# A nanobody on the strand and helix of a DUF1292 protein

The surface this binder covers on its target, a DUF1292 domain-containing protein from Clostridiaceae, consists of a β-strand, its adjoining loop and a neighbouring helix. The binder is a 113-residue nanobody, numbered sequentially rather than by an antibody scheme. All structures and binding effects described here are computed predictions, not measurements.

Target sequence: MKDKIYSFRNENGDLLSYIVKEQLSVNSNDYIIMTPEKNKSKIEVYKYNYDEDNEALELVDDEKTIKMLKTISKVM

Starting nanobody: QVQLQESGGGLVQAGGSLRLSCAASGNILKDDTMGWYRQAPGKEREFVAAIDPDGLTAYADSVKGRFTISRDNAKNTVYLQMNSLKPEDTAVYYCASLNSGYWGQGTQVTVSS

Co-folded model of the target and the binder:
């Protein structure tokens, strides 16, 4: 089976590729847990942000949400 | 020692509903994050839903909008309301107290097409 790969360009135009590990909803917000393809020891959590009809991914640093995700996730 | 006992599983037709219960021996649920996990034959156990002591809930994407976790601290019980059930929801469902590390023995849910 192939891993899901999510790729996007950051503000500097760098192509960033991630392996999708888990997709979860916390308090009705959608989160995606990913690991950078080039640094597989790092786990990053992103929130789907649907501001004004646009989908965007925002890096999550909220302690309560991170604590919940670490408690429930098999990958963190 | 704490024991967690699931109940409410069974056989149901696709589109149907079930309510699972998880009763704890001892008064531990109010301070722990409680979760439901499931395991289908030949697959790894996967997260379904969780609820923390403050009532913050989390759901796997595959069950969001169909399943609801709740807790009743007075009864020391956690519930999983499962609506719009699909054959892929077929699994043994486990209740867990995630910070304390206790797990129930599981209850079978079978959804027929």

The nanobody's CDR2 and the framework beyond it run alongside target residues Gln23 to Asn27, forming backbone hydrogen bonds. Binder Phe47, Leu56, Ala58 and Leu98 cover a largely nonpolar patch of target Leu24, Val26, Met68, Thr71 and Ile72. Both chains have a Lys64, and the target's forms salt bridges with binder Asp52 and Asp54. Each trial mutates the best design so far.

## The CDR1 loop

In the first trial, the p.Leu29Val and p.Lys30Ser variant is predicted to bind about as tightly as the starting design. Neither CDR1 position holds a lasting contact with the target, before or after. Shortening these side chains and removing a charge probably goes unnoticed at the interface, and the starting design stays.

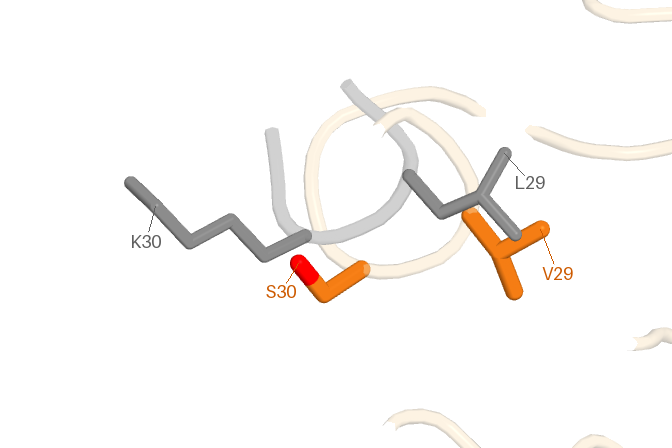
The p.Leu29Val and p.Lys30Ser site, with old side chains gray and new ones orange; target residues, blue in these close-ups, are too distant to appear. Dashes in these pictures mark polar contacts in a single prediction; the discussion ignores those that don't recur across predictions.

## CDR2 along the target strand

With p.Ala58Asp and p.Tyr59Thr, predicted affinity falls sharply. In the starting design, Ala58 rests against target Val26 and Met68, while the backbone of Tyr59 bonds to that of target Ser25. The variant has no reliable modelled placement. A carboxylate among nonpolar groups would be costly, but this pair cannot separate the two mutations, and both are dropped.

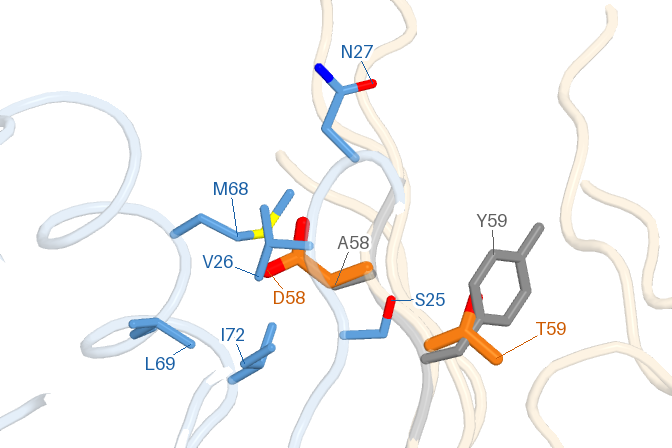
The p.Ala58Asp and p.Tyr59Thr variant laid onto the earlier pose, near target Ser25, Val26 and Met68.

The p.Ala58Glu variant, set against the best design so far, is a weaker predicted binder. Its position on the target is again uncertain, and this time residue 58 alone is responsible. Glutamate probably needs more room and more water than the alanine's site provides, so Ala58 stays.

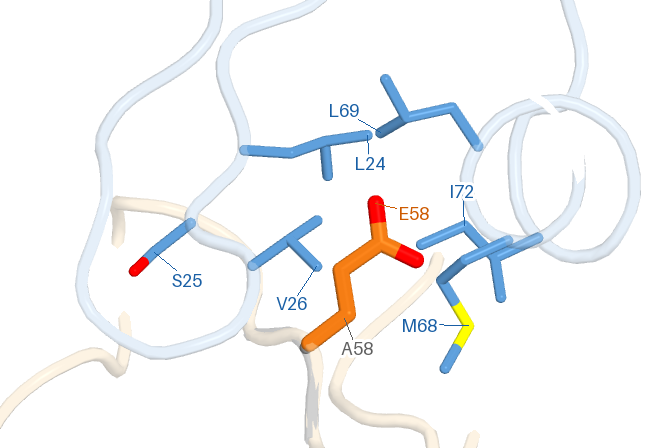
The p.Ala58Glu variant laid onto the earlier pose, near target Val26, Met68 and Ile72.

The variant carrying p.Ile51Leu and p.Leu56Ile is expected to bind about as tightly as the best design so far. Position 51 loses its faint touch on target Met68. Leu56 lies against target Val26, Asn27, Lys64 and Met68, whereas Ile56 keeps only Lys64. The salt bridges from binder Asp52 and Asp54 also disappear, while binder Ala50 meets target Ile72. These shifts may offset one another, and neither mutation is kept.

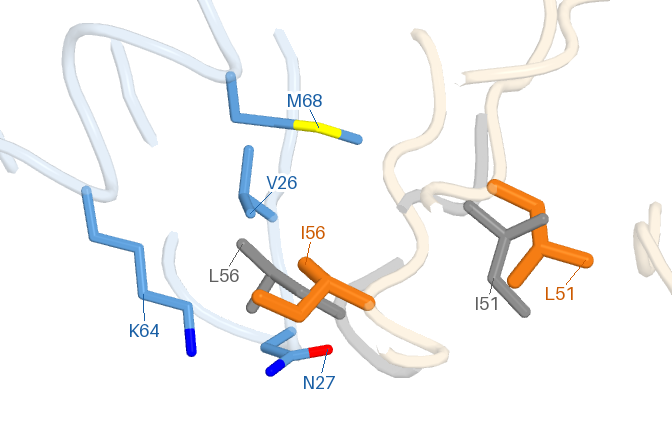
The p.Leu56Ile and p.Ile51Leu site, with target Val26, Asn27, Lys64 and Met68.

## CDR1 and the length of CDR2

With p.Asp31Ile, the binder's predicted affinity rises. The contacts do not explain why: neither residue steadily touches the target, and the hydrogen bonds from binder Tyr37 to target Ile72 and from binder Asp61 to target Gln23 are lost. Replacing a charge with a branched hydrocarbon might act indirectly, through the shape of CDR1. This variant becomes the best design so far.

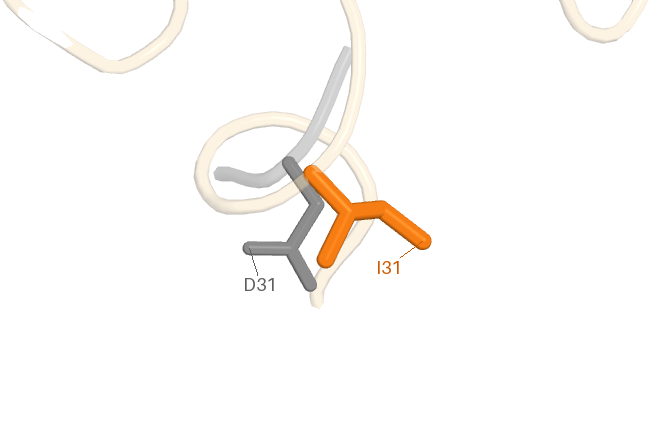
The p.Asp31Ile site, with no target residue near enough to draw.

Set against that design, the p.Ala58Pro and p.Tyr59Phe variant is a far weaker predicted binder. No dependable complex emerges to compare with the old contacts at target Val26, Met68 and Ser25. Phenylalanine merely removes a hydroxyl, whereas proline restricts the backbone of a segment that pairs with the target strand. Proline is thus the likelier cause, though it is not tested alone. Both mutations are discarded.

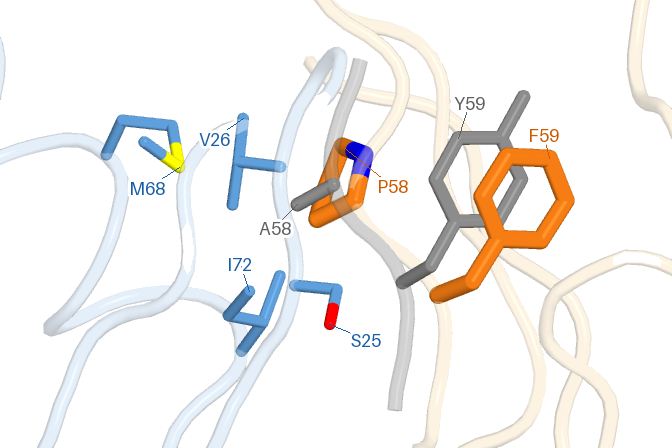
The p.Ala58Pro and p.Tyr59Phe site, with target Ser25, Val26, Met68 and Ile72.

In the next trial, the p.Ala58Thr variant is predicted to bind less tightly than the best design so far. The nanobody adopts a different pose, with Thr58 against target Leu15 instead of Val26 and Met68. Threonine is uncharged and only modestly larger than alanine, so this rejected mutation suggests that the original site has little room to spare.

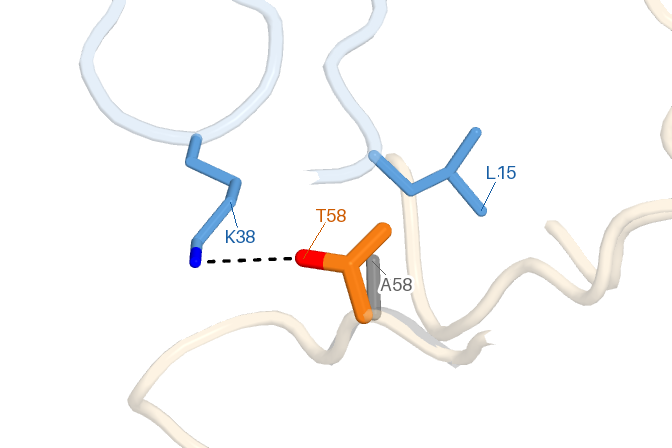
The p.Ala58Thr site with the old binder laid onto the new pose, near target Leu15 and Lys38.

When p.Ile51Leu is combined with p.Leu56Met, predicted affinity holds steady. Position 51 again gives up its marginal contact with target Met68. The flexible Met56 retains leucine's contacts with target Val26, Asn27 and Met68 and also reaches target Lys64. The hydrogen bonds from binder Tyr37 and Asp61 return and Thr57 gains one to target Asn27, but binder Asp54 loses its salt bridge. Added contacts bring no net predicted benefit here, and the pair is left behind.

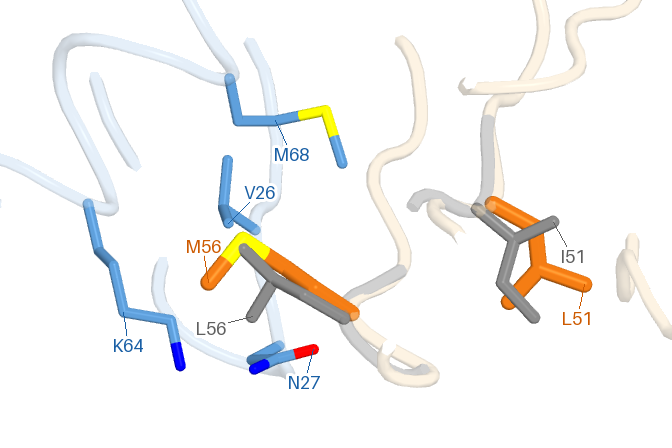
The p.Leu56Met and p.Ile51Leu site, with target Val26, Asn27, Lys64 and Met68.

## CDR2 beside the helix

The p.Asp52Tyr and p.Thr57Lys variant is a stronger predicted binder than the best design so far. Asp52 forms a salt bridge with target Lys64 and touches Met68. Tyr52 gives up the bridge, but hydrogen bonds to the backbone of Met68 and lies against both Met68 and Ile72. Lys57 keeps threonine's backbone bond to target Asn27.

Elsewhere, binder Tyr37 regains its bond to target Ile72 and touches Lys74, and binder Ala50 meets Ile72. Binder Asp54 loses its salt bridge, Thr33 leaves target Met68, and Leu56 leaves target Val26. An aromatic ring on the nonpolar helix face plausibly outweighs exposed ion pairs, although neither mutation is tested alone. Both are carried forward.

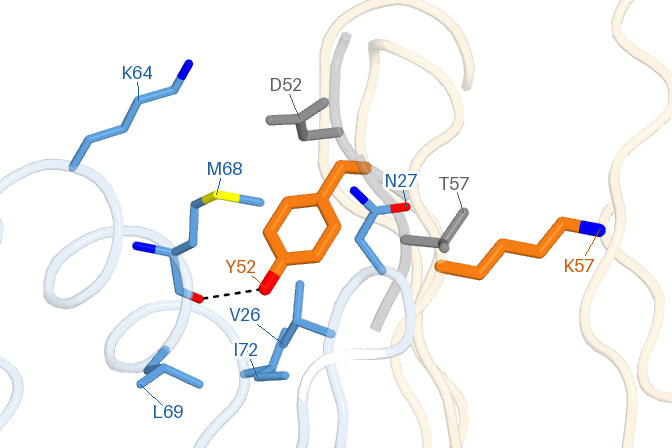
The p.Asp52Tyr and p.Thr57Lys site, with target Asn27, Lys64, Met68 and Ile72.

## CDR3 and the paired strand

The variant with p.Ala58Met and p.Leu98Thr is predicted to bind far less tightly than the best design so far. Before mutation, Ala58 touches target Val26, and Leu98 in CDR3 covers target Thr71 and Ile72. Afterwards, the binder cannot be placed with confidence. Methionine may crowd the strand, while the shorter threonine may leave the helix uncovered. Neither is retained.

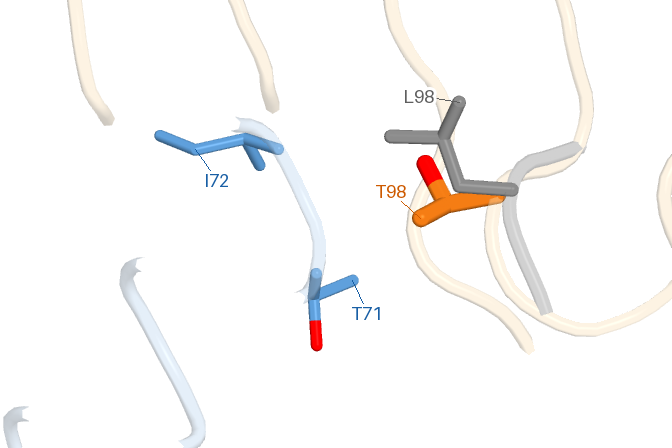
The p.Leu98Thr site, with the variant laid onto the earlier pose near target Thr71 and Ile72.

With p.Lys57Trp and p.Leu98Arg, predicted affinity drops steeply. The complex is too uncertain to show what becomes of the backbone bond to target Asn27 or the contacts with target Thr71 and Ile72. Arginine would bring a charge to a surface suited to leucine, though the bulky tryptophan may also contribute. The pair is rejected.

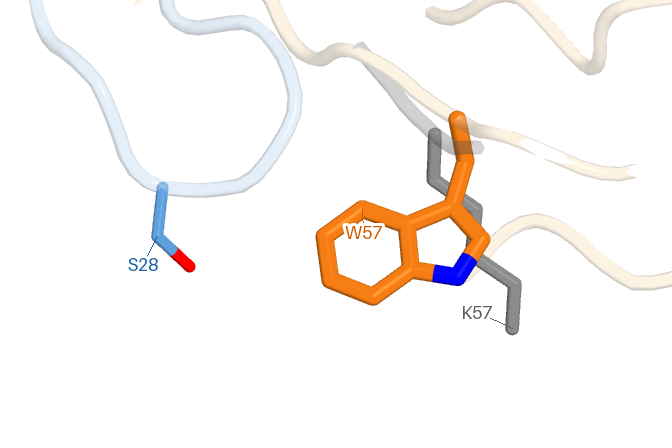
The p.Lys57Trp site, with the variant laid onto the earlier pose near target Ser28.

The p.Ala58Pro and p.Tyr59Trp variant, compared with the best design so far, is a much weaker predicted binder. These positions ordinarily meet target Val26 and Ser25, but the variant finds no convincing arrangement. Proline at 58 has now fared badly beside two different aromatic residues, which supports the suspicion that it suits this stretch poorly. Both mutations are dropped.

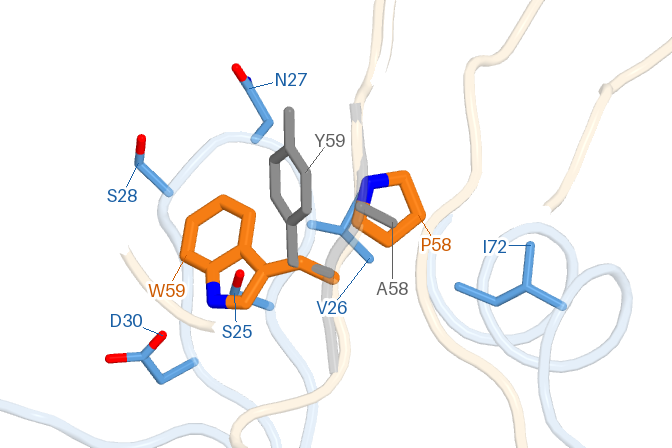
The p.Tyr59Trp and p.Ala58Pro variant laid onto the earlier pose, near target Ser25, Val26 and Asn27.

The variant bearing p.Lys57Leu and p.Leu98Gln is expected to bind far less tightly than the best design so far. Leu57 preserves the backbone bond to target Asn27, while Gln98 still touches target Thr71 but loses Ile72. This points to a need for nonpolar contact at position 98, without excluding a cost at 57. Lys57 and Leu98 stay.

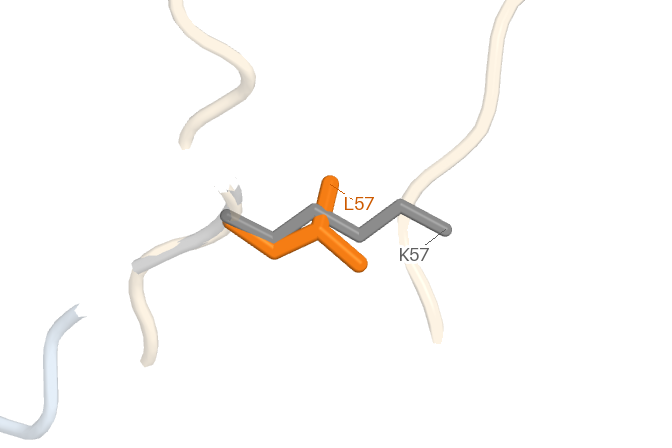
The p.Lys57Leu site, with no target residue close enough to show.

After p.Leu98Phe and p.Asn99Arg, the binder's computed affinity falls heavily. Leu98 sits on target Thr71 and Ile72 and Asn99 only grazes Thr71, but the variant's contacts cannot be reliably assigned. Phenylalanine is nonpolar, so either its larger, flat shape fits poorly or the neighbouring arginine interferes. Neither mutation is kept.

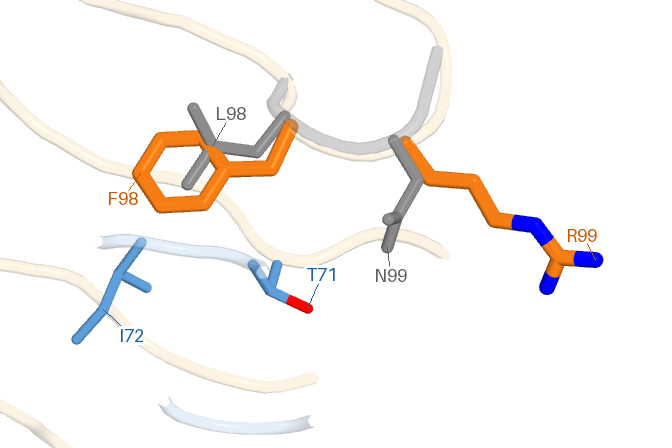
The p.Leu98Phe and p.Asn99Arg variant laid onto the earlier pose, near target Thr71 and Ile72.

Set against the best design so far, the p.Lys57Val and p.Ala58Phe variant is a far weaker predicted binder. No trustworthy pose replaces the one in which these positions meet target Asn27 and Val26. A ring in the alanine's place fits the idea of crowding at 58, although valine's share is unknown. The pair is set aside.

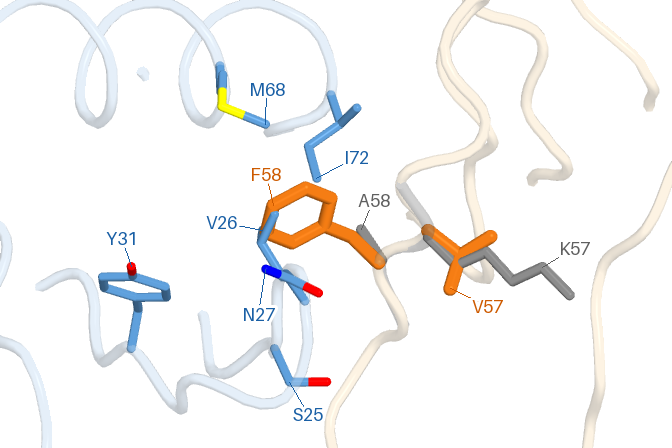
The p.Ala58Phe and p.Lys57Val variant laid onto the earlier pose, near target Val26, Asn27 and Met68.

The p.Leu56Ile and p.Tyr59Ile variant is predicted to bind more tightly than the best design so far. Leu56 touches target Asn27, and Ile56 adds Met68. Ile59 keeps the backbone bond to target Ser25, while the binder's Lys64 now hydrogen bonds to Ser25 instead of simply resting against it. Isoleucine favors extended backbones and may steady the strand pairing. Since p.Leu56Ile belongs to a neutral pair in an earlier trial, the gain could depend on Ile59 or on the changed surroundings. Both mutations are kept.

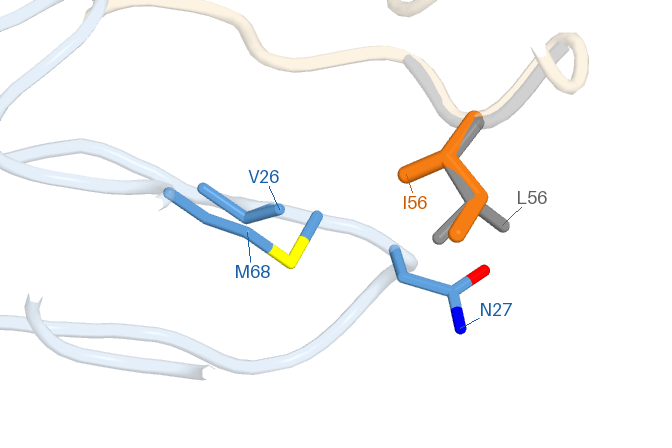
The p.Leu56Ile site, with target Val26, Asn27 and Met68.

## The whole interface

The best design overall carries p.Asp31Ile, p.Asp52Tyr, p.Leu56Ile, p.Thr57Lys and p.Tyr59Ile. Its interface is modelled with confidence, and its predicted binding is far stronger than that of the starting design.

Final nanobody: QVQLQESGGGLVQAGGSLRLSCAASGNILKIDTMGWYRQAPGKEREFVAAIYPDGIKAIADSVKGRFTISRDNAKNTVYLQMNSLKPEDTAVYYCASLNSGYWGQGTQVTVSS

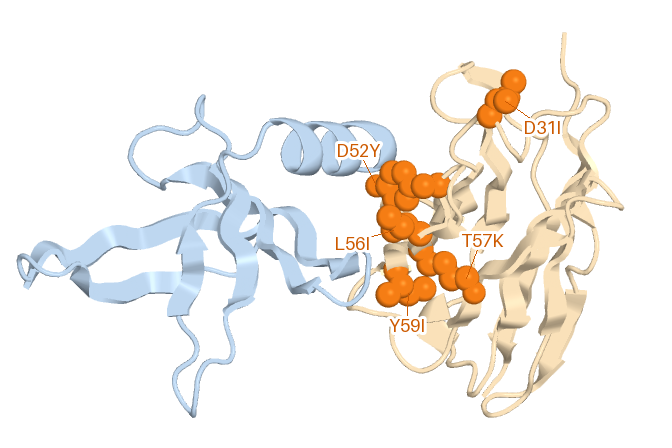
The final complex, with the target pale blue, the binder pale orange and side chains that differ from the start as orange spheres.

Along the target strand, the predictions favor backbone pairing of binder positions 57, 59 and 61 with Asn27, Ser25 and Gln23. Side chains at 57 and 59 can vary, with lysine and isoleucine in the best design. Between them, position 58 favors a small alanine against target Val26. Nearby, binder Lys64 bonds to target Ser25 and Asp30.

On the helix, the predictions favor nonpolar cover for target Met68, Thr71 and Ile72. Tyr52, Ile56 and Leu98 provide it, supported by binder Thr33, Phe47 and Ala50, while Tyr52 and Tyr37 also bond to the target backbone. Salt bridges to target Lys64 appear dispensable, and Ile31 is favored despite making no steady contact.

The predictions argue against enlarging or charging position 58, or placing proline there. They also discourage replacing Leu98 with polar, charged or aromatic residues, although that evidence comes entirely from paired mutations.